The surface our binder covers is mostly a stretch of strand and loop, where isoleucines and a phenylalanine lie among a few charged side chains. It belongs to a fucolectin-4-like protein from Cyprinoidei fish, and we may be looking at just one domain of it.

Here is the target: MLGSCTHTAGDNPWWRLALKEVHKVIRVSITNRGDCCAERIIGAQIRIGNSLANNGNSNELTAIFDFIQSGETKTFDFKPVKGRFVNIFLPGQGKYLTLCEVNVFAVKETPECSCVSN

And here is the starting binder, a nanobody: DVQLQASGGGSVQAGGSLRLSCVASQNVDSFRFAGWYRQVPGSQRERVALIVDSVTDYAGSVEGRFTISRDNAKNSIYLQMNNLKPEDSAVYYCRAYHKKPYWGQGTQVTVSS

Numbering runs sequentially along each chain, without any antibody scheme. Every structure and every verdict here comes from computation, and no affinity has been measured. We compare each variant with the working design, the best so far, and keep its mutations only if predicted binding improves.

We begin with F33→M in the binder's CDR1 and D53→N in CDR2. F33 rests against target I42 and D66, while D53 has no lasting contact. With this pair, the binder is expected to bind more tightly, so it becomes our working design. M33 also reaches target F67, and binder R32 gains a hydrogen bond to the backbone of target E39. A flexible side chain may fit better here, but removing the charge at 53 could also matter.

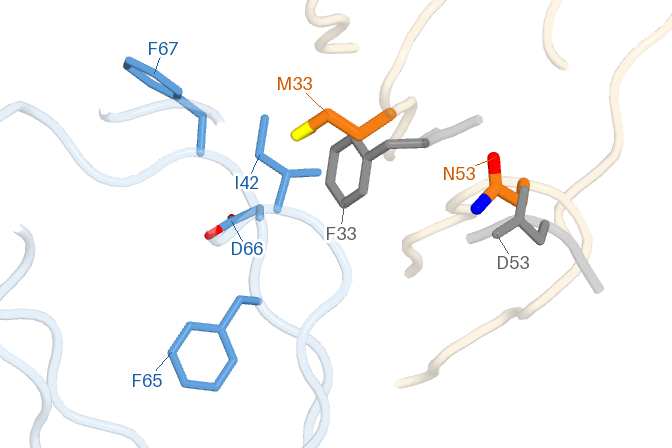
F33→M and D53→N near target I42, F65, D66 and F67, with old side chains gray, new ones orange and target residues blue. These views use one predicted model apiece and draw its polar contacts as dashes; the discussion ignores those that don't recur across predictions.

Next come V52→D and, in CDR3, R95→I. V52 lies against target I42 and G43, and R95 forms a salt bridge with target D66. Predicted binding worsens sharply, and the model cannot settle on a placement for the binder. Putting a charge against a nonpolar patch and removing a salt bridge are both plausible causes.

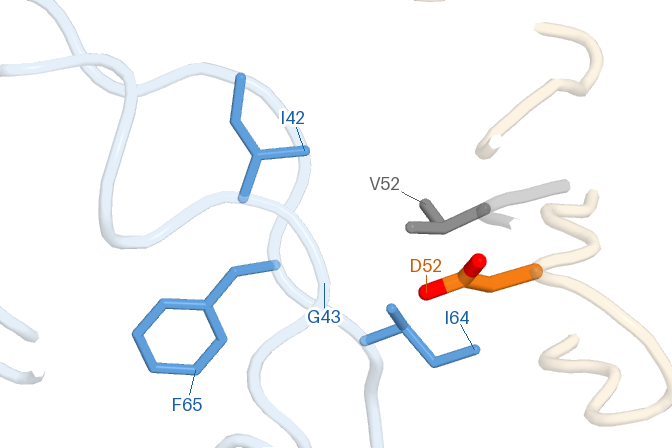
V52→D beside target I42, G43, I64 and F65.

Now we restore phenylalanine with M33→F and add Y97→W in CDR3. M33 touches target I42, D66 and F67, and Y97 touches E39, I42 and F67. These mutations render the modelled binder much less sticky. Neither new ring reaches F67, so perhaps the bulkier pair fits this corner poorly.

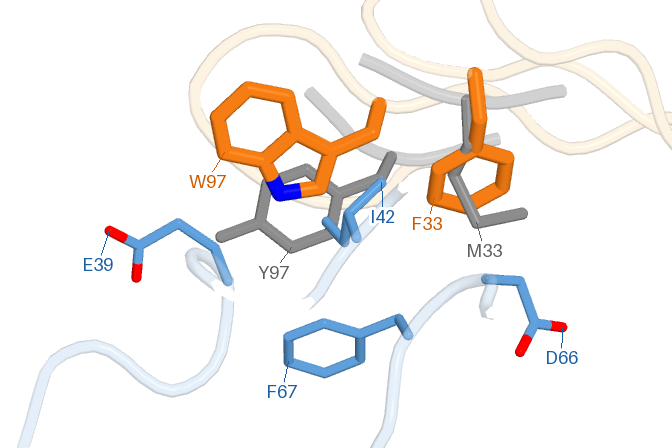
M33→F and Y97→W with target E39, I42, D66 and F67.

Over in CDR2, we try D57→S. The aspartate sits against target A63 and I64 and hydrogen-bonds to the I64 backbone. With serine, the binder is expected to bind less tightly. S57 only touches I64, and a salt bridge from the binder's framework R47 to target D66 disappears. Serine probably gives up the hydrogen bond without offering anything in exchange.

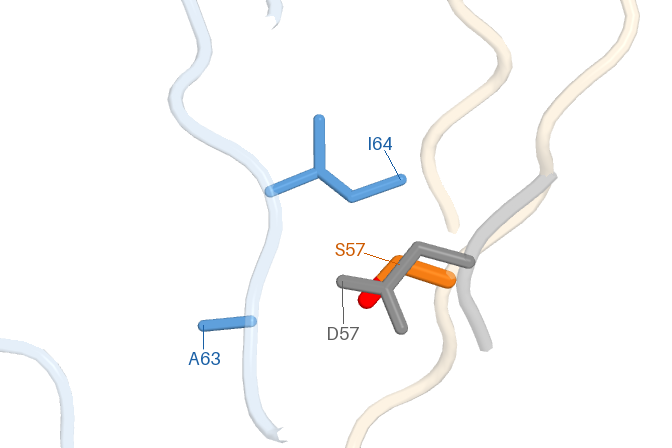
D57→S next to target A63 and I64.

Staying in CDR2, we combine L50→Y and V55→P. Both original residues contact target I64, and L50 also meets D66. Computed binding falls steeply, with no reliable docked arrangement. Tyrosine may crowd the interface, or proline may distort the loop.

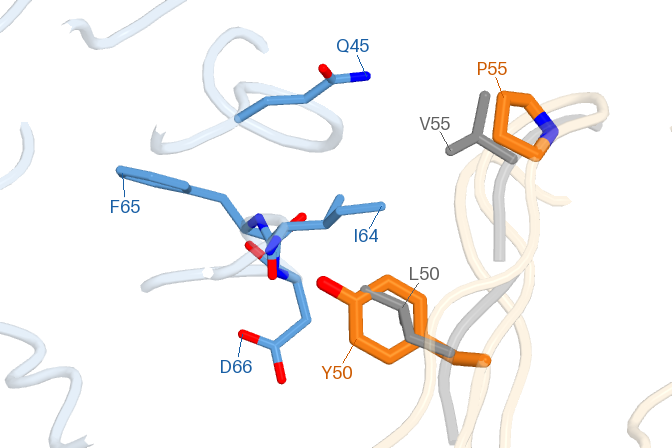
L50→Y and V55→P, laid onto the earlier design's pose, with target Q45, I64, F65 and D66.

Back in CDR1, we make R32→L and M33→L. R32 leans on target E39 and I42 and bonds to the E39 backbone, but it also sits near the positive charge of target K95. M33 covers I42, D66 and F67. The two leucines make the binder stickier in the prediction, and we carry them forward. Both touch I42, and L33 keeps D66. Several contacts vanish, including binder R47's links to the target, so the gain may come from relieving charge repulsion or from a better nonpolar fit around I42.

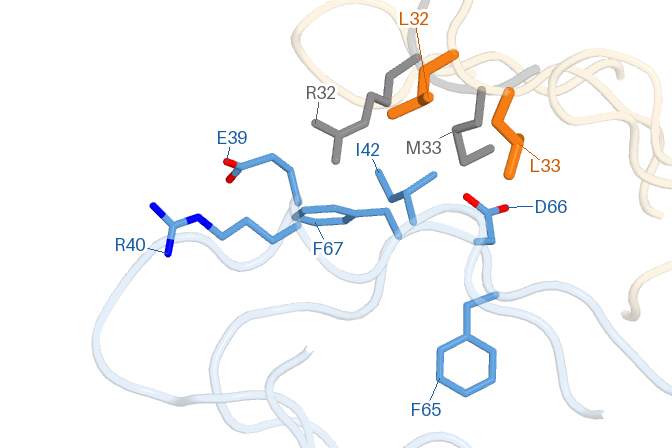
R32→L and M33→L among target E39, R40, I42, F65, D66 and F67.

Now D57→M replaces the aspartate that still holds target A63 and I64. With methionine, the binder is expected to bind more weakly. Yet M57 stretches across target L61, T62, A63 and I64, and other contacts appear elsewhere. Perhaps that wider reach cannot repay the lost backbone hydrogen bond and the cost of pinning down a flexible chain.

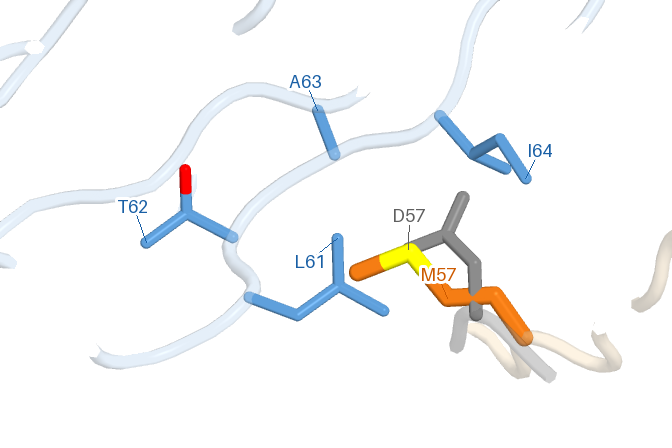
D57→M along target L61, T62, A63 and I64.

Consider L33→Q together with T56→V. L33 nestles against target I42 and D66, while T56, in CDR2, only grazes L61 and I64. Predicted binding deteriorates badly, and the binder's position becomes uncertain. A polar amide beside I42 is a reasonable suspect, though we cannot clear the valine.

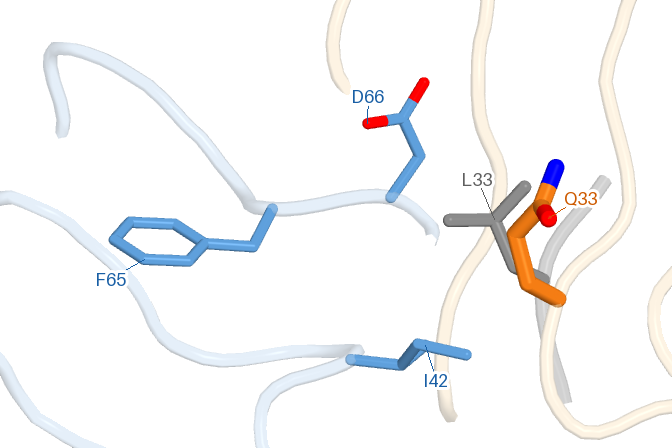
L33→Q near target I42, F65 and D66.

Here we pair D57→M with Y97→V, changing the binder's contact with target A63 and I64 and its contact with E39, I42 and F67. The pair leaves the modelled binder less sticky. M57 again spans L61 through I64, and V97 keeps only I42. Methionine was unfavorable alone, so we need not blame the smaller residue at 97.

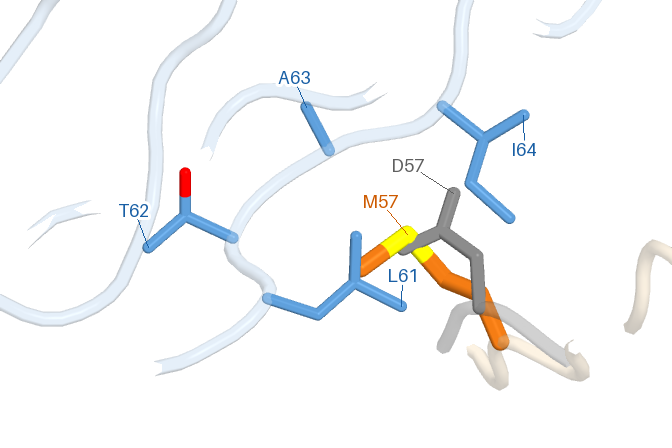
D57→M in this double variant, with target L61, T62, A63 and I64.

Next are D57→H, again facing target A63 and I64, and P101→D, at a CDR3 proline that rests on target F67. With these, the binder is expected to bind far less tightly. H57 retains only I64, and D101 hardly reaches F67. Binder R47 regains its salt bridge to target D66, but that apparently cannot offset the poorer packing at both sites.

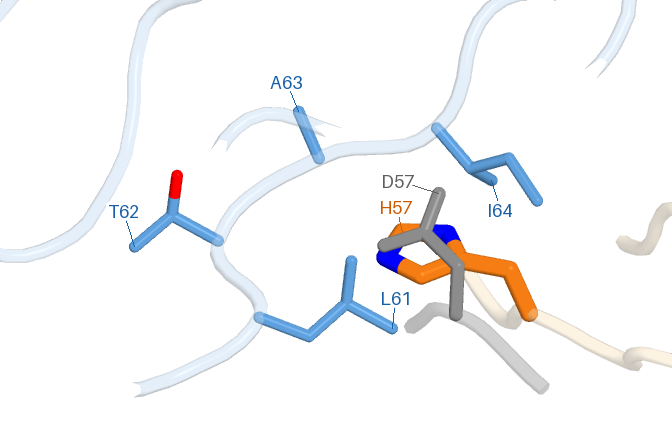
D57→H beside target L61, T62, A63 and I64.

Within CDR3, we try Y97→R and P101→V. Both original residues meet target F67, and the tyrosine also meets E39 and I42. Computed binding drops a long way, and no convincing complex emerges. Arginine may be unwelcome between nonpolar side chains, or the loop may need its proline for shape.

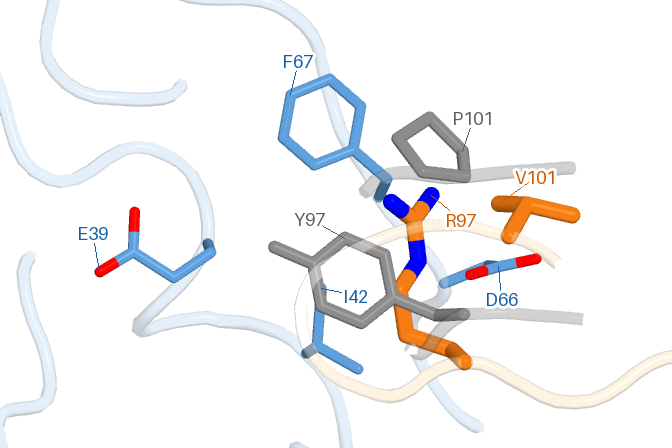
Y97→R and P101→V with target E39, I42, D66 and F67.

Then we have V55→E, at a valine lying against target I64. This mutation renders the binder less sticky in the model. The glutamate merely brushes target Q45, R47, L61 and I64. It seems to surrender a nonpolar contact without making a salt bridge to that nearby arginine.

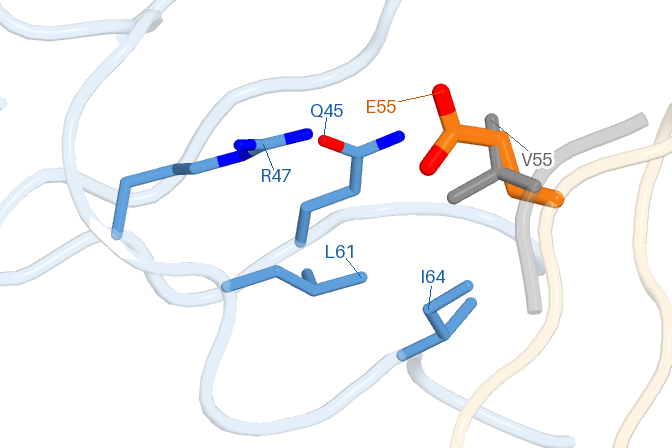
V55→E near target Q45, R47, L61 and I64.

We return to the aspartate on target A63 and I64 with D57→L. With leucine, the binder is expected to bind more tightly, and this becomes the working design. L57 contacts target L61, A63 and I64, while binder L50 regains I64 and V55 loses it. Leucine may fill this patch well enough to repay the lost hydrogen bond. Since methionine did not, shape probably matters as well as greasiness.

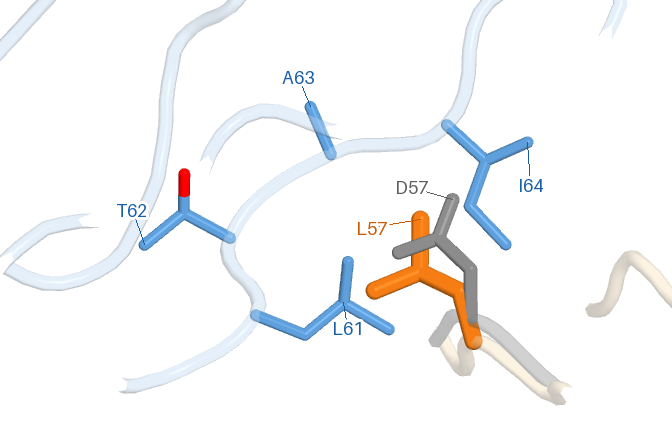
D57→L against target L61, T62, A63 and I64.

Now take H98→Y and P101→D in CDR3. H98 has no consistent partner, and P101 sits on target F67. Predicted binding worsens greatly, leaving no trustworthy pose. Both variants carrying D101 fare poorly, which suggests that a charge suits F67 badly, although neither tests it alone.

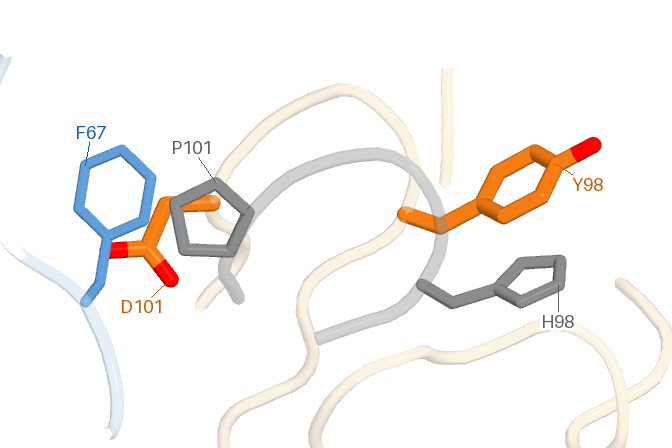
H98→Y and P101→D with target F67.

We move to L32→M and Y97→K. Both original residues touch target I42, with Y97 also on E39 and F67. Together the mutations make the binder much less sticky by prediction, and its placement is unresolved. As with arginine, a positive charge at 97 may be the trouble, but the methionine could contribute.

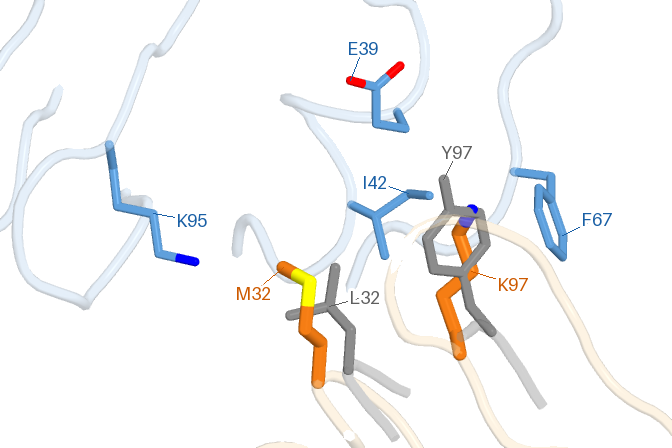
L32→M and Y97→K with target E39, I42, F67 and K95.

Next we combine T56→M with Y97→F. T56 skims target L61 and I64, and Y97 still meets E39, I42 and F67. With this pair, the binder is expected to bind much more weakly. F97 keeps the tyrosine's partners, and M56 finds no stable contact. The contacts do not explain so large a loss.

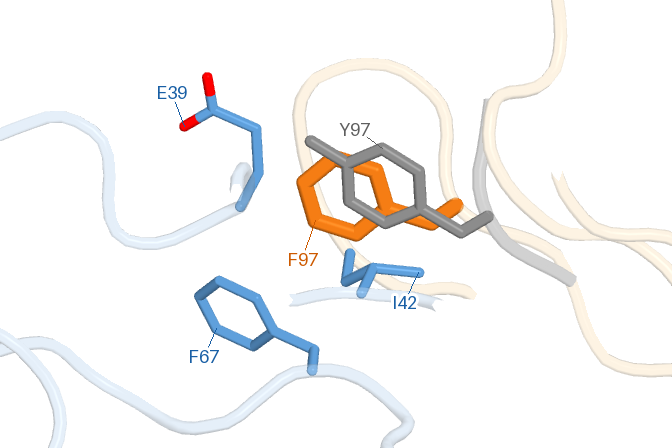
Y97→F with target E39, I42 and F67.

Now Y97→A on its own removes the ring from target E39, I42 and F67. Predicted binding holds about level, so the working design keeps its tyrosine. A97 touches only I42. The ring therefore seems to contribute less than its contacts suggest, and the earlier losses involving this position may reflect unsuitable replacements or their companion mutations.

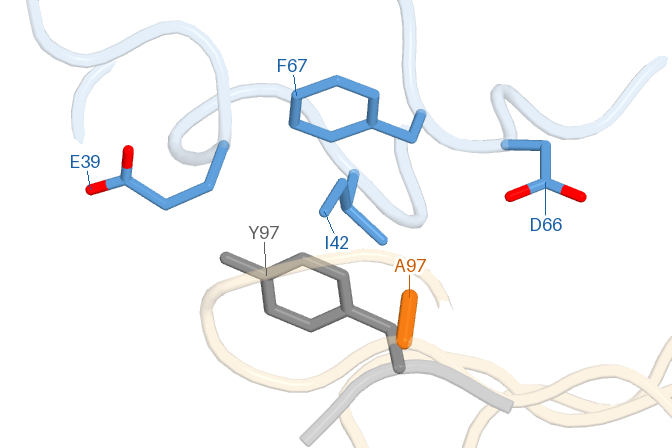
Y97→A with target E39, I42, D66 and F67.

Our best design overall carries R32→L, F33→L, D53→N and D57→L. It has a confidently modelled interface and is predicted to bind far better than the starting nanobody.

Here is its sequence: DVQLQASGGGSVQAGGSLRLSCVASQNVDSFLLAGWYRQVPGSQRERVALIVNSVTLYAGSVEGRFTISRDNAKNSIYLQMNNLKPEDSAVYYCRAYHKKPYWGQGTQVTVSS

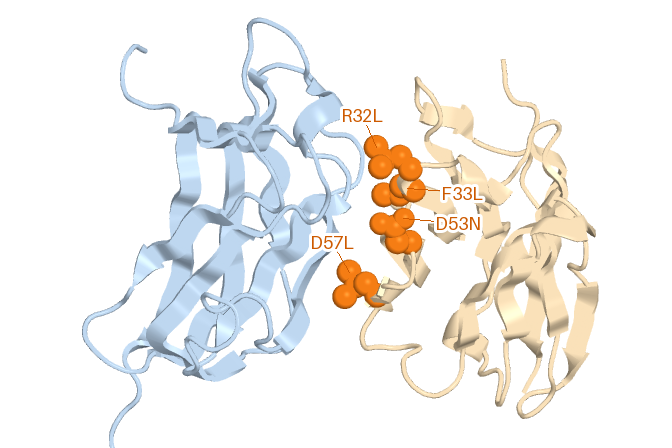
The whole final complex, with the target pale blue, the binder pale orange and side chains that differ from the start as orange spheres.

So what does this target want? The predictions favor medium-sized nonpolar side chains over two patches. Binder L32 and L33 cover target I42, with V52 nearby on G43, while binder L50 and L57 cover target I64. The clearest single gain is leucine at 57, which also reaches target L61 and A63. Between the patches, target D66 takes a salt bridge from binder R95 and a hydrogen bond from framework Y37, both present from the start and neither tested alone. Binder P101 and Y97 meet target F67, although alanine serves about as well at 97.

The predictions argue against serine or methionine at binder position 57 and glutamate at 55. With less certainty, because these came in pairs, they also discourage charges at 52, 97 and 101, a polar residue at 33, and a positive charge at 32 near target K95. Throughout, they favor a side chain that fits its patch over one that simply touches more of it.